# Annotated walk-through: a nanobody against an XRE family transcriptional regulator

The target is an XRE family transcriptional regulator from Pseudomonadota, and the binder is a nanobody. Both chains are numbered sequentially from the first residue shown.

Target sequence: MRMRSELMMSLDDLIKKKAWTQAEAARHLGITQPRVSELVNGKIQLFSLDQLMTLLARAGYRVEMKVKKIRAQKRAA

Starting nanobody: QVQLQESGGGLVQAGGSLRLSCAASGSVSSRDIMGWYRQAPGKQREFVAISRVVVTIYAGSVKGRFTISRDNAKNTVYLQMNSLEPEDTAVYYCNVSGRNNNYWGQGTQVTVSA

Here is the predicted structure of the unmutated complex.
Amino acid sequence: MRMRSELMMSLDDLIKKKAWTQAEAARHLGITQPRVSELVNGKIQLFSLDQLMTLLARAGYRVEMKVKKIRAQKRAA
Amino acid sequence: QVQLQESGGGLVQAGGSLRLSCAASGSVSSRDIMGWYRQAPGKQREFVAISRVVVTIYAGSVKGRFTISRDNAKNTVYLQMNSLEPEDTAVYYCNVSGRNNNYWGQGTQVTVSA
Repeated sequence: MRMRSELMMSLDDLIKKKAWTQAEAARHLGITQPRVSELVNGKIQLFSLDQLMTLLARAGYRVEMKVKKIRAQKRAA
Repeated sequence: QVQLQESGGGLVQAGGSLRLSCAASGSVSSRDIMGWYRQAPGKQREFVAISRVVVTIYAGSVKGRFTISRDNAKNTVYLQMNSLEPEDTAVYYCNVSGRNNNYWGQGTQVTVSA
């Protein structure tokens, strides 16, 4: 939950900083406009960690996560 | 109110390194997003890097060359820029963003000569 929340808040912040409409965000993220609406409205339960990582990668971003006691679980999200 | 003071910009040759600092005066939560954006002449401001509690995100164009770090005790965010290229020339802006706030610094110029 914490990792997904961090990624969703960060992605929402990036969308806002770009001043993208939902249609523009959908195009850049490679998803539908309804899916963008779910993202910006914080419907975290509808997104997996893997899906959020994939969205960031499609937008051309690189994500690093800090895991204090366990290695990052990129393939086990 | 939060005021942001960037430092560390300057002129450097291609292949060189610079370290930017941004000190926040005022109340900044460890849960706030701190980050760097840049604006080259004639271009829109573009994302460089952000850091929150456990997540760090970089623009693909700076992948592996730039490293963001943060010292919450000093309310300061850093950007270590290595292997600088002329295309990195821009004014670099510090940003602090939270639930109800969004603060920008005045920017620091970074110029990379060929």

Every structure and every binding outcome below is a prediction computed from modeled complexes of the two chains, not a laboratory measurement.

## 1. Ile33→Arg

Ile33 sits in CDR1 of the nanobody, where its nonpolar side chain rests against the target's Asp13. The replacement puts a long, positively charged side chain there.

The predicted effect is negative, so the starting design remains the incumbent. Arg33 does form a salt bridge with the target's Asp13, and the binder's Arg52 gains polar contacts with target residues Ser10 and Asp13. In exchange, the binder's Phe47 loses Leu14, and its Ile50 loses both Ser10 and Leu14. A likely reason is that the new charge pairing does not repay the lost nonpolar contact.

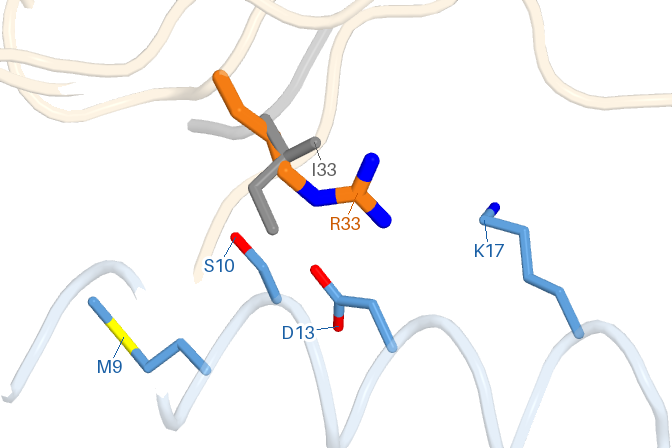
Ile33→Arg in CDR1, with the old side chain in gray, the new one in orange, and target residues including Ser10 and Asp13 in blue. These views use one predicted model apiece and draw its polar contacts as dashes; the description keeps to bonds found in a majority of the models.

## 2. Arg52→Gly / Thr56→Tyr

Both positions are in CDR2. Arg52 lies against the target's Glu6 and Met9 and forms a salt bridge with Glu6. Thr56 contributes a backbone-to-backbone hydrogen bond with the target's Glu64. One replacement removes a side chain; the other adds a large aromatic one.

Together they are predicted to improve binding, and both carry forward into the new incumbent. Gly52 has only slight contact with Glu6, so the salt bridge is gone. Tyr56 keeps the backbone bond and adds side-chain contact with the target's Glu64 and Lys66. Elsewhere, the binder's Ile33 gains Met9 while its Val54 loses Glu6. The larger side chain at 56 may help by covering more of the target, but the pair is not separated here, so neither replacement can claim the gain.

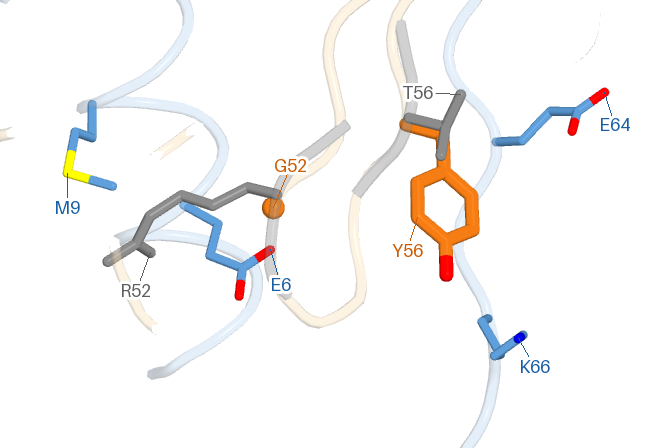
Arg52→Gly and Thr56→Tyr in CDR2, shown with target residues Glu6, Met9, Glu64 and Lys66.

## 3. Val53→Ser

Val53, also in CDR2, meets the target through its backbone, which hydrogen-bonds to Glu6. Serine is smaller and polar.

Predicted binding stays about the same, and the incumbent keeps Val53. Ser53 retains the backbone bond, and its side chain adds hydrogen bonds to the target's Arg2 and Glu6. These bring no visible benefit, perhaps because polar groups at a surface can also bond to water, so that little is gained overall.

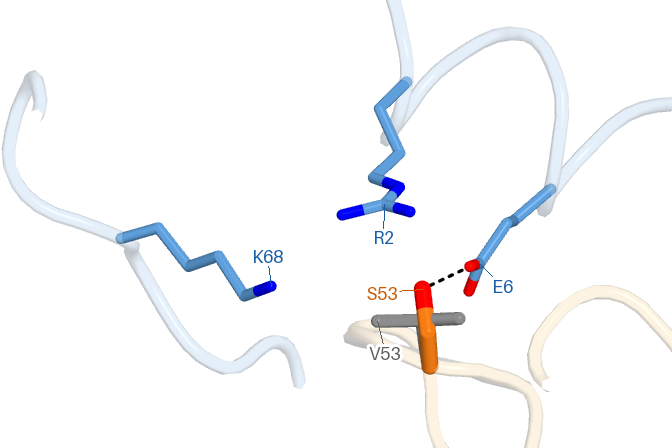
Val53→Ser in CDR2, shown with target residues Arg2 and Glu6.

## 4. Val55→Phe

Val55 is in the same loop. Its side chain touches target residues Glu6, Leu7 and Met65, and its backbone hydrogen-bonds to Glu6. Phenylalanine is also nonpolar, but larger and aromatic.

This single replacement is predicted to improve binding, and Phe55 joins the incumbent. It holds the earlier contacts, including the backbone bond, and extends to the target's Met3 and Val63. Around it, the binder's Ser51 and the backbone of its Gly52 gain hydrogen bonds to Lys66, and its Ile57 gains Val63. Two contacts disappear: Ile50 with Ser10, and Tyr56 with Glu64. The probable reason is size: a bigger nonpolar side chain covers more of a largely nonpolar patch.

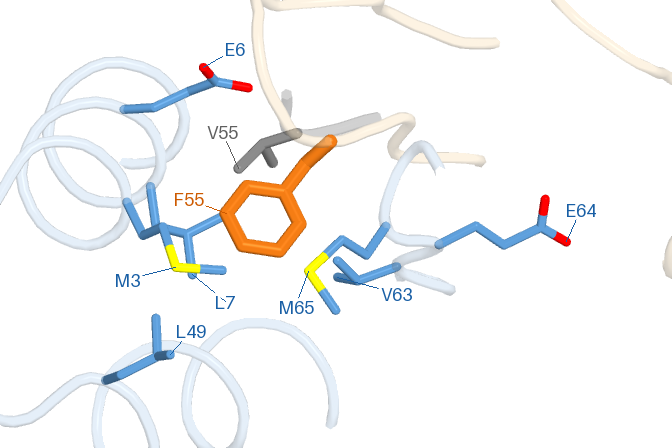
Val55→Phe in CDR2, shown with target residues including Met3, Leu7, Val63 and Met65.

## 5. Ile57→Val

Ile57, near the end of CDR2, lies against target residues Leu56, Tyr61 and Val63. Valine has the same character but is one carbon shorter.

The replacement is predicted to impair binding by a large margin, and Ile57 stays in the incumbent. Val57 keeps only Tyr61, losing Leu56 and Val63, although the binder's Tyr56 regains contact with Glu64. The shorter side chain probably leaves nonpolar target surface uncovered, though the size of the drop is more than the contact list alone explains.

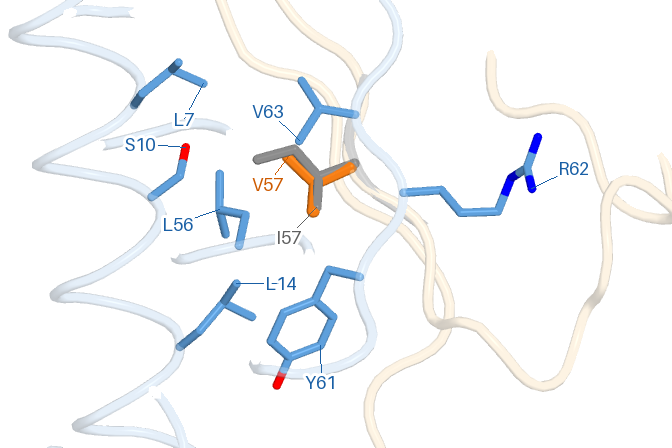
Ile57→Val in CDR2, shown with target residues including Leu56, Tyr61 and Val63.

## 6. Phe55→Ile

Position 55 is revisited. In the incumbent, Phe55 touches the target's Met3, Glu6, Leu7, Val63 and Met65, and its backbone bonds to Glu6. Isoleucine is nonpolar too, but smaller and not aromatic.

Binding is predicted to be worse, so Phe55 remains. Ile55 keeps the backbone bond and every side-chain contact except Val63. The binder's Ser51 and Gly52 lose their hydrogen bonds to Lys66, and Ile33 loses Ser10, while Ile50 gains Ser10. As with the original valine, a smaller side chain seems to fill this site less well than phenylalanine.

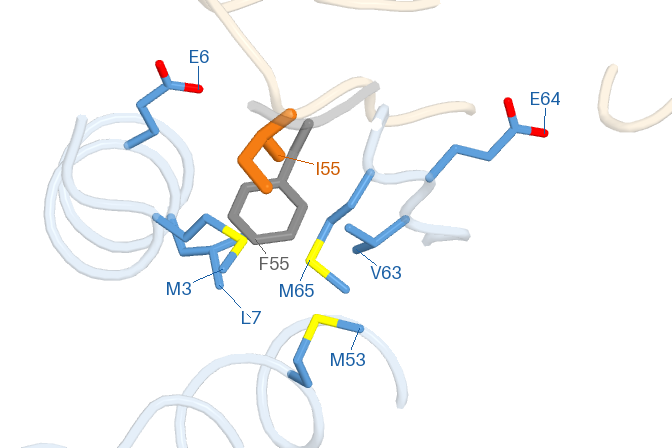
Phe55→Ile in CDR2, shown with target residues including Met3, Leu7, Val63 and Met65.

## 7. Ser30→Ile / Ile33→Arg / Val54→Phe

Two of these positions are in CDR1 and one is in CDR2. Ser30 has no lasting contact with the target. Ile33 now rests on the target's Met9 and Ser10. Val54 touches Met3, hydrogen-bonds through its backbone to Glu6, and pairs backbone to backbone with Lys66.

The predicted effect of the trio is positive, and all three replacements carry forward. Ile30 still makes no lasting contact. Arg33 touches the same two target residues as Ile33 did, this time without a salt bridge to Asp13. Phe54 keeps both backbone bonds and adds side-chain contact with the target's Arg2 and Glu6. The binder's Tyr56 regains Glu64, while its Ser97 loses a hydrogen bond to Asp13. Phe54 shows the clearest added contact, consistent with its size, but the three are not tested apart.

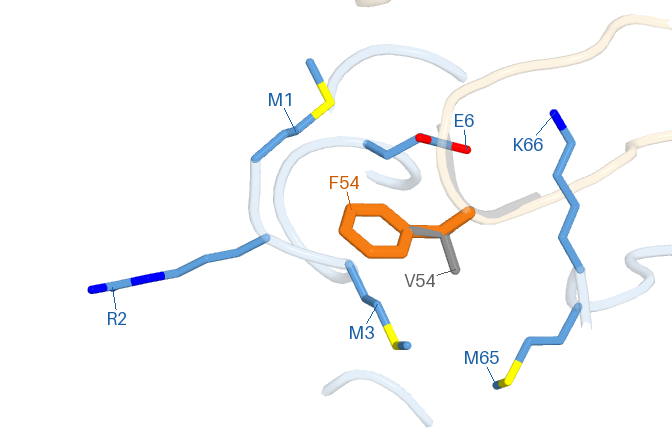
Val54→Phe in CDR2, shown with target residues including Arg2, Met3, Glu6 and Lys66.

## 8. Ile50→Val / Phe54→Trp / Tyr58→Glu

Ile50 has only slight contact with the target's Ser10. Phe54 has the contacts just described. Tyr58 pairs backbone to backbone with the target's Arg62 and lays its side chain against Glu64.

This combination is predicted to impair binding severely, and none of it is kept. Val50 changes little locally. Trp54 reaches more target residues, including Leu7, Leu49 and Met65, and its side chain hydrogen-bonds to the backbone of Met3, but it loses Arg2 and its own backbone bond to Glu6. Glu58 forms a salt bridge with Arg62 yet sits near the like-charged Glu64. Nearby, Val53 and Phe55 lose their backbone bonds to Glu6. Repulsion between Glu58 and Glu64 may contribute, but the trial cannot assign the loss to one replacement.

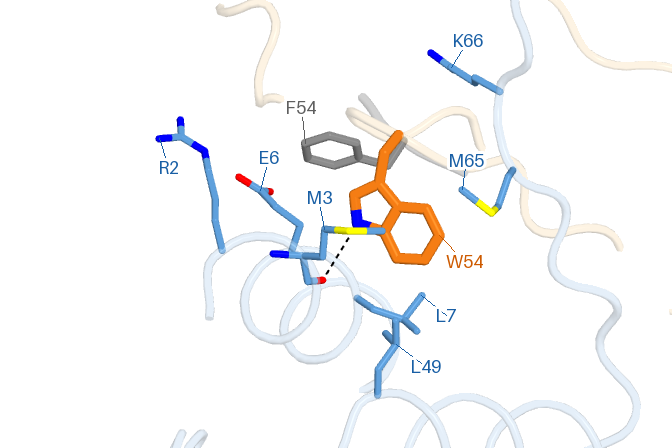
Phe54→Trp in CDR2, shown with target residues including Met3, Glu6, Leu49 and Met65.

## 9. Phe54→Leu / Tyr56→Leu / Ser97→Thr

Phe54 touches the target's Arg2, Met3 and Glu6. Tyr56 lies against Glu64 and Lys66. Ser97, in CDR3, hydrogen-bonds to the target's Lys17. Both aromatic side chains become leucine, and serine gains a methyl group.

The set is predicted to impair binding, and the incumbent is unchanged. Leu54 loses side-chain contact with Glu6, and Leu56 loses it with Glu64, though the backbone bonds at both positions survive. Thr97 keeps its bond to Lys17, but the binder's Asn95 and Asn102 lose theirs. Reduced coverage by the smaller leucines is a plausible factor, though not an isolated one.

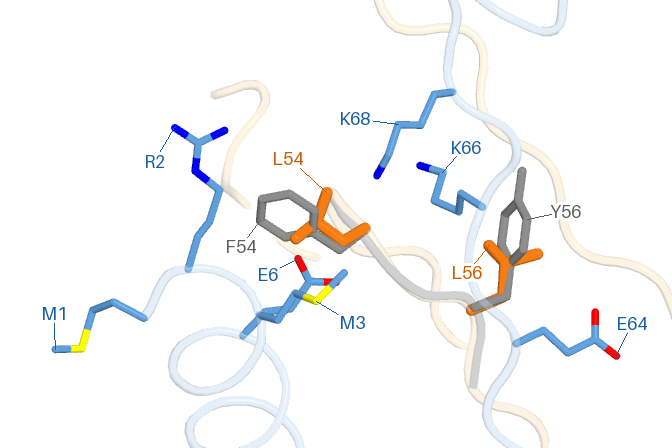
Phe54→Leu and Tyr56→Leu in CDR2, shown with target residues including Arg2, Met3, Glu64 and Lys66.

## 10. Ile50→Leu / Phe55→Tyr

Ile50 still has only slight contact with Ser10, whereas Phe55 covers target residues Met3, Glu6, Leu7, Val63 and Met65. Tyrosine resembles phenylalanine with an added hydroxyl.

The predicted effect is strongly negative, so both original residues stay. Leu50 makes slight contact with the target's Ser10 and Leu14. The side chain of Tyr55 gains hydrogen bonds to Ser10 and to the backbone of Glu6, but it loses Met3. The backbone bonds to Glu6 from binder residues 53, 54 and 55 all vanish. A polar hydroxyl may suit this mostly nonpolar patch poorly, although Leu50 could share the blame.

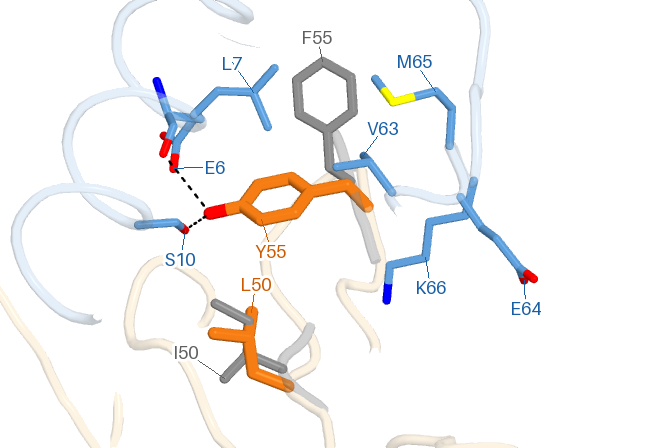
Ile50→Leu and Phe55→Tyr in CDR2, shown with target residues including Glu6, Leu7, Ser10 and Met65.

## 11. Ala59→Tyr

Ala59, at the end of CDR2, makes only slight contact with the target's Gly60 and Tyr61. Tyrosine offers far more surface.

No clear change in binding is predicted, and the incumbent keeps Ala59. Tyr59 does settle against the target's Tyr61, but the contacts do not show why this brings no benefit.

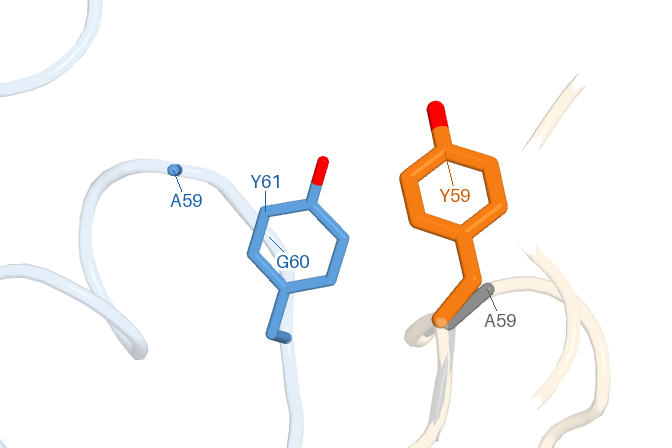
Ala59→Tyr in CDR2, shown with target residues Gly60 and Tyr61.

## 12. Arg33→Phe / Tyr56→Arg / Asn102→Arg

Arg33 rests on the target's Met9 and Ser10, and Tyr56 on Glu64 and Lys66. Asn102, in CDR3, hydrogen-bonds to Lys17.

The trio is predicted to weaken binding, and it is set aside. Phe33 keeps its predecessor's contacts and adds Glu6. Arg56 gains a salt bridge with Glu64 while still touching Lys66. Arg102 forms a salt bridge with Asp13 but gives up the bond to Lys17 and now sits near that like charge. Repulsion there may offset the new salt bridges, though the replacements are not separated.

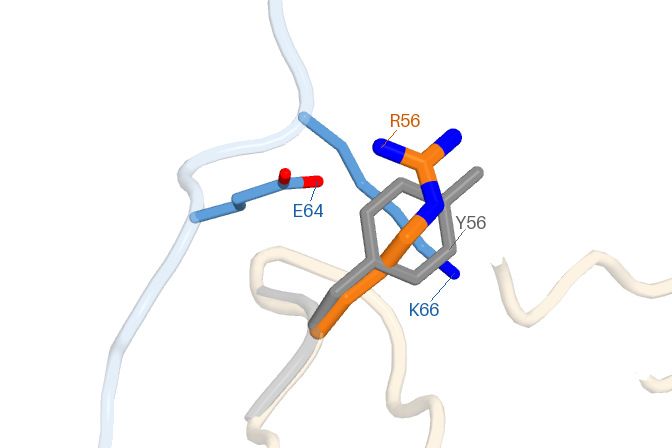
Tyr56→Arg in CDR2, shown with target residues Glu64 and Lys66.

## 13. Gly52→Ala / Tyr58→Met / Asn102→Phe

Gly52 hydrogen-bonds through its backbone to the target's Lys66. Tyr58 pairs with the backbone of Arg62 and touches Glu64. Asn102 bonds to Lys17.

Binding is predicted to be much worse, and the incumbent stands. Ala52 keeps its backbone bond and touches Glu6. Met58 retains the backbone pairing but loses Glu64, as does the neighboring Tyr56. Phe102 lies against Asp13 and Lys17 without a hydrogen bond, while Arg33 gains a salt bridge with Asp13. Placing a nonpolar ring beside two charged residues may be unfavorable, but the loss belongs to the set as a whole.

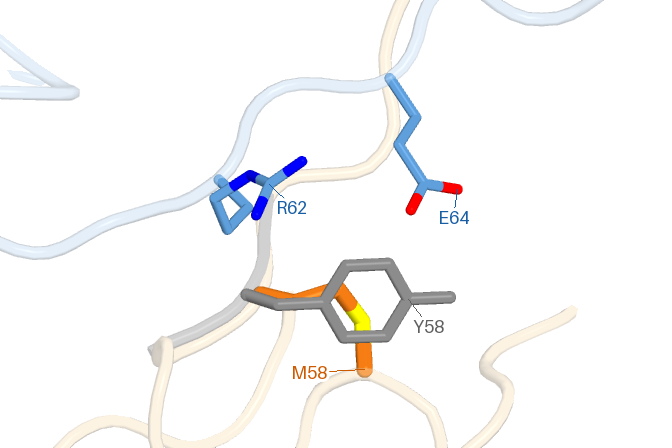
Tyr58→Met in CDR2, shown with target residues Arg62 and Glu64.

## 14. Val53→Ile / Ala59→Tyr / Ser97→Arg

Val53 bonds through its backbone to the target's Glu6, Ala59 has slight contact with Gly60 and Tyr61, and Ser97 hydrogen-bonds to Lys17.

The combination is predicted to impair binding and is not adopted. Ile53 keeps the backbone bond, and Tyr59 again lies against Tyr61. Arg97 swaps Lys17 for a salt bridge with Asp13, which Arg33 now also engages. Asn95 loses its bond to Lys17, and Phe47 loses Leu14. Since Ala59→Tyr alone makes no clear difference, suspicion falls on the other two or on the combination. Losing the polar contacts with Lys17 is one possible reason.

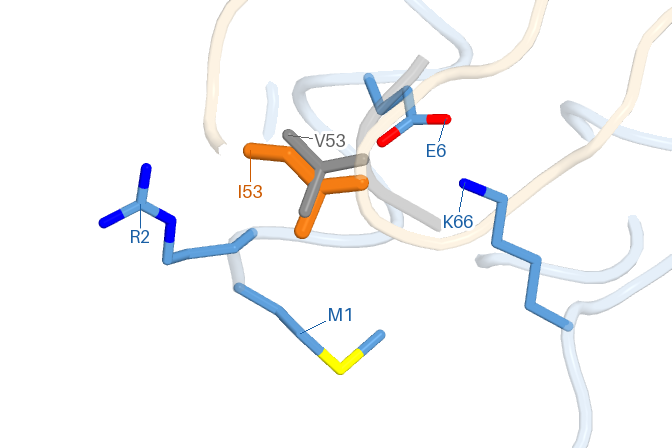
Val53→Ile in CDR2, shown with target residues including Arg2, Glu6 and Lys66.

## 15. Tyr56→Glu

Tyr56 pairs with the backbone of the target's Glu64, and its side chain touches Glu64 and Lys66. Glutamate is smaller and negatively charged.

Predicted binding is essentially unchanged, and Tyr56 stays in the incumbent. Glu56 keeps the backbone pairing and the contact with Lys66, but it sits near the like-charged Glu64. The binder's Phe55 gains Leu49. Attraction to Lys66 may roughly balance repulsion from Glu64.

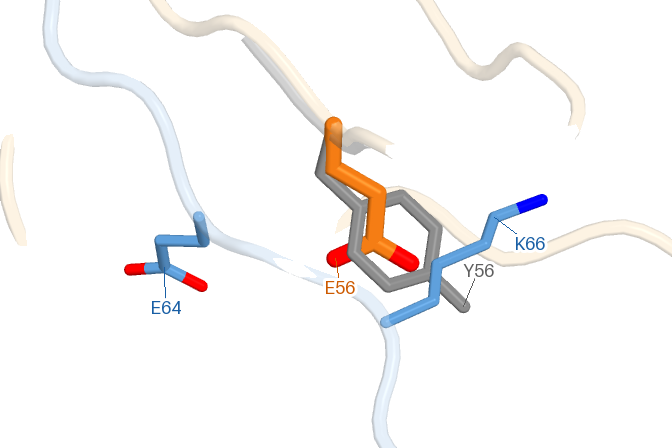
Tyr56→Glu in CDR2, shown with target residues Glu64 and Lys66.

## 16. Arg31→Lys / Arg33→Tyr / Tyr58→Lys

Arg31, in CDR1, has no lasting contact. Arg33 touches the target's Met9 and Ser10, and Tyr58 combines its backbone pairing to Arg62 with side-chain contact to Glu64.

The predicted effect is negative, and the incumbent is retained. Lys31 sits near the like-charged Arg2. The side chain of Tyr33 hydrogen-bonds to the backbone of Glu6 and Ser10 and also touches Met9. Lys58 keeps the backbone pairing and forms a salt bridge with Glu64. However, Tyr56 loses Glu64 and Asn102 loses Lys17. The contacts give no clear account of the result, since local gains accompany these losses.

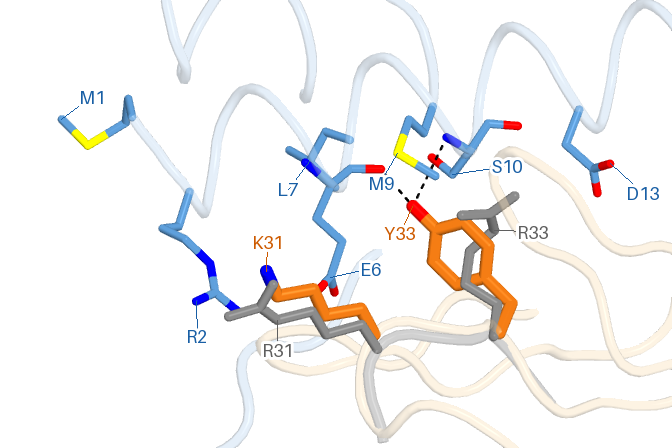
Arg31→Lys and Arg33→Tyr in CDR1, shown with target residues including Arg2, Glu6, Met9 and Ser10.

## The overall best design

The best design is the incumbent set in trial 7. It carries Ser30→Ile, Ile33→Arg, Arg52→Gly, Val54→Phe, Val55→Phe and Thr56→Tyr, and is predicted to bind far better than the start.

Final nanobody: QVQLQESGGGLVQAGGSLRLSCAASGSVSIRDRMGWYRQAPGKQREFVAISGVFFYIYAGSVKGRFTISRDNAKNTVYLQMNSLEPEDTAVYYCNVSGRNNNYWGQGTQVTVSA

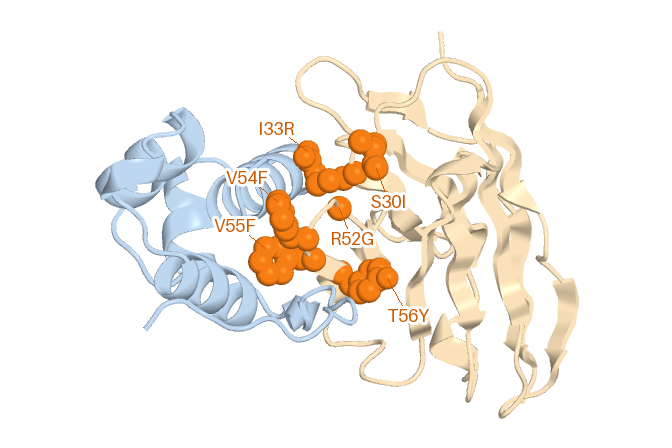
The whole final complex, with the target in pale blue, the nanobody in pale orange, and the side chains that differ from the start as orange spheres.

## What this target wants from a binder

The predictions favor a CDR2 that covers the target's nonpolar patch while pairing with its backbone. Position 55 gives the firmest lesson: phenylalanine outranks valine and isoleucine in single replacements, and tyrosine appears only in a losing pair. Position 57 wants isoleucine, since even valine is costly. Phenylalanine at 54 is favored more tentatively, because every change there comes with others.

Tyrosine at 58 is worth keeping: glutamate, methionine and lysine all appear in losing sets, though never alone. Position 56 is more tolerant. Tyrosine arrives in a winning pair, but glutamate does about as well. Positions 53 and 59 also accept a single change without clear gain or loss. In CDR1, arginine at 33 fails alone in the starting design yet belongs to a winning trio, so its value depends on its surroundings.

In CDR3, small polar residues at 95, 97 and 102 suit the target's Lys17. Arginine at 97 or 102, and phenylalanine at 102, occur only in losing sets. The predictions therefore favor avoiding smaller or more polar side chains at 55, trimming at 57, and new charges adopted merely because they can form a salt bridge. Several trials gain such a bridge and still fare worse.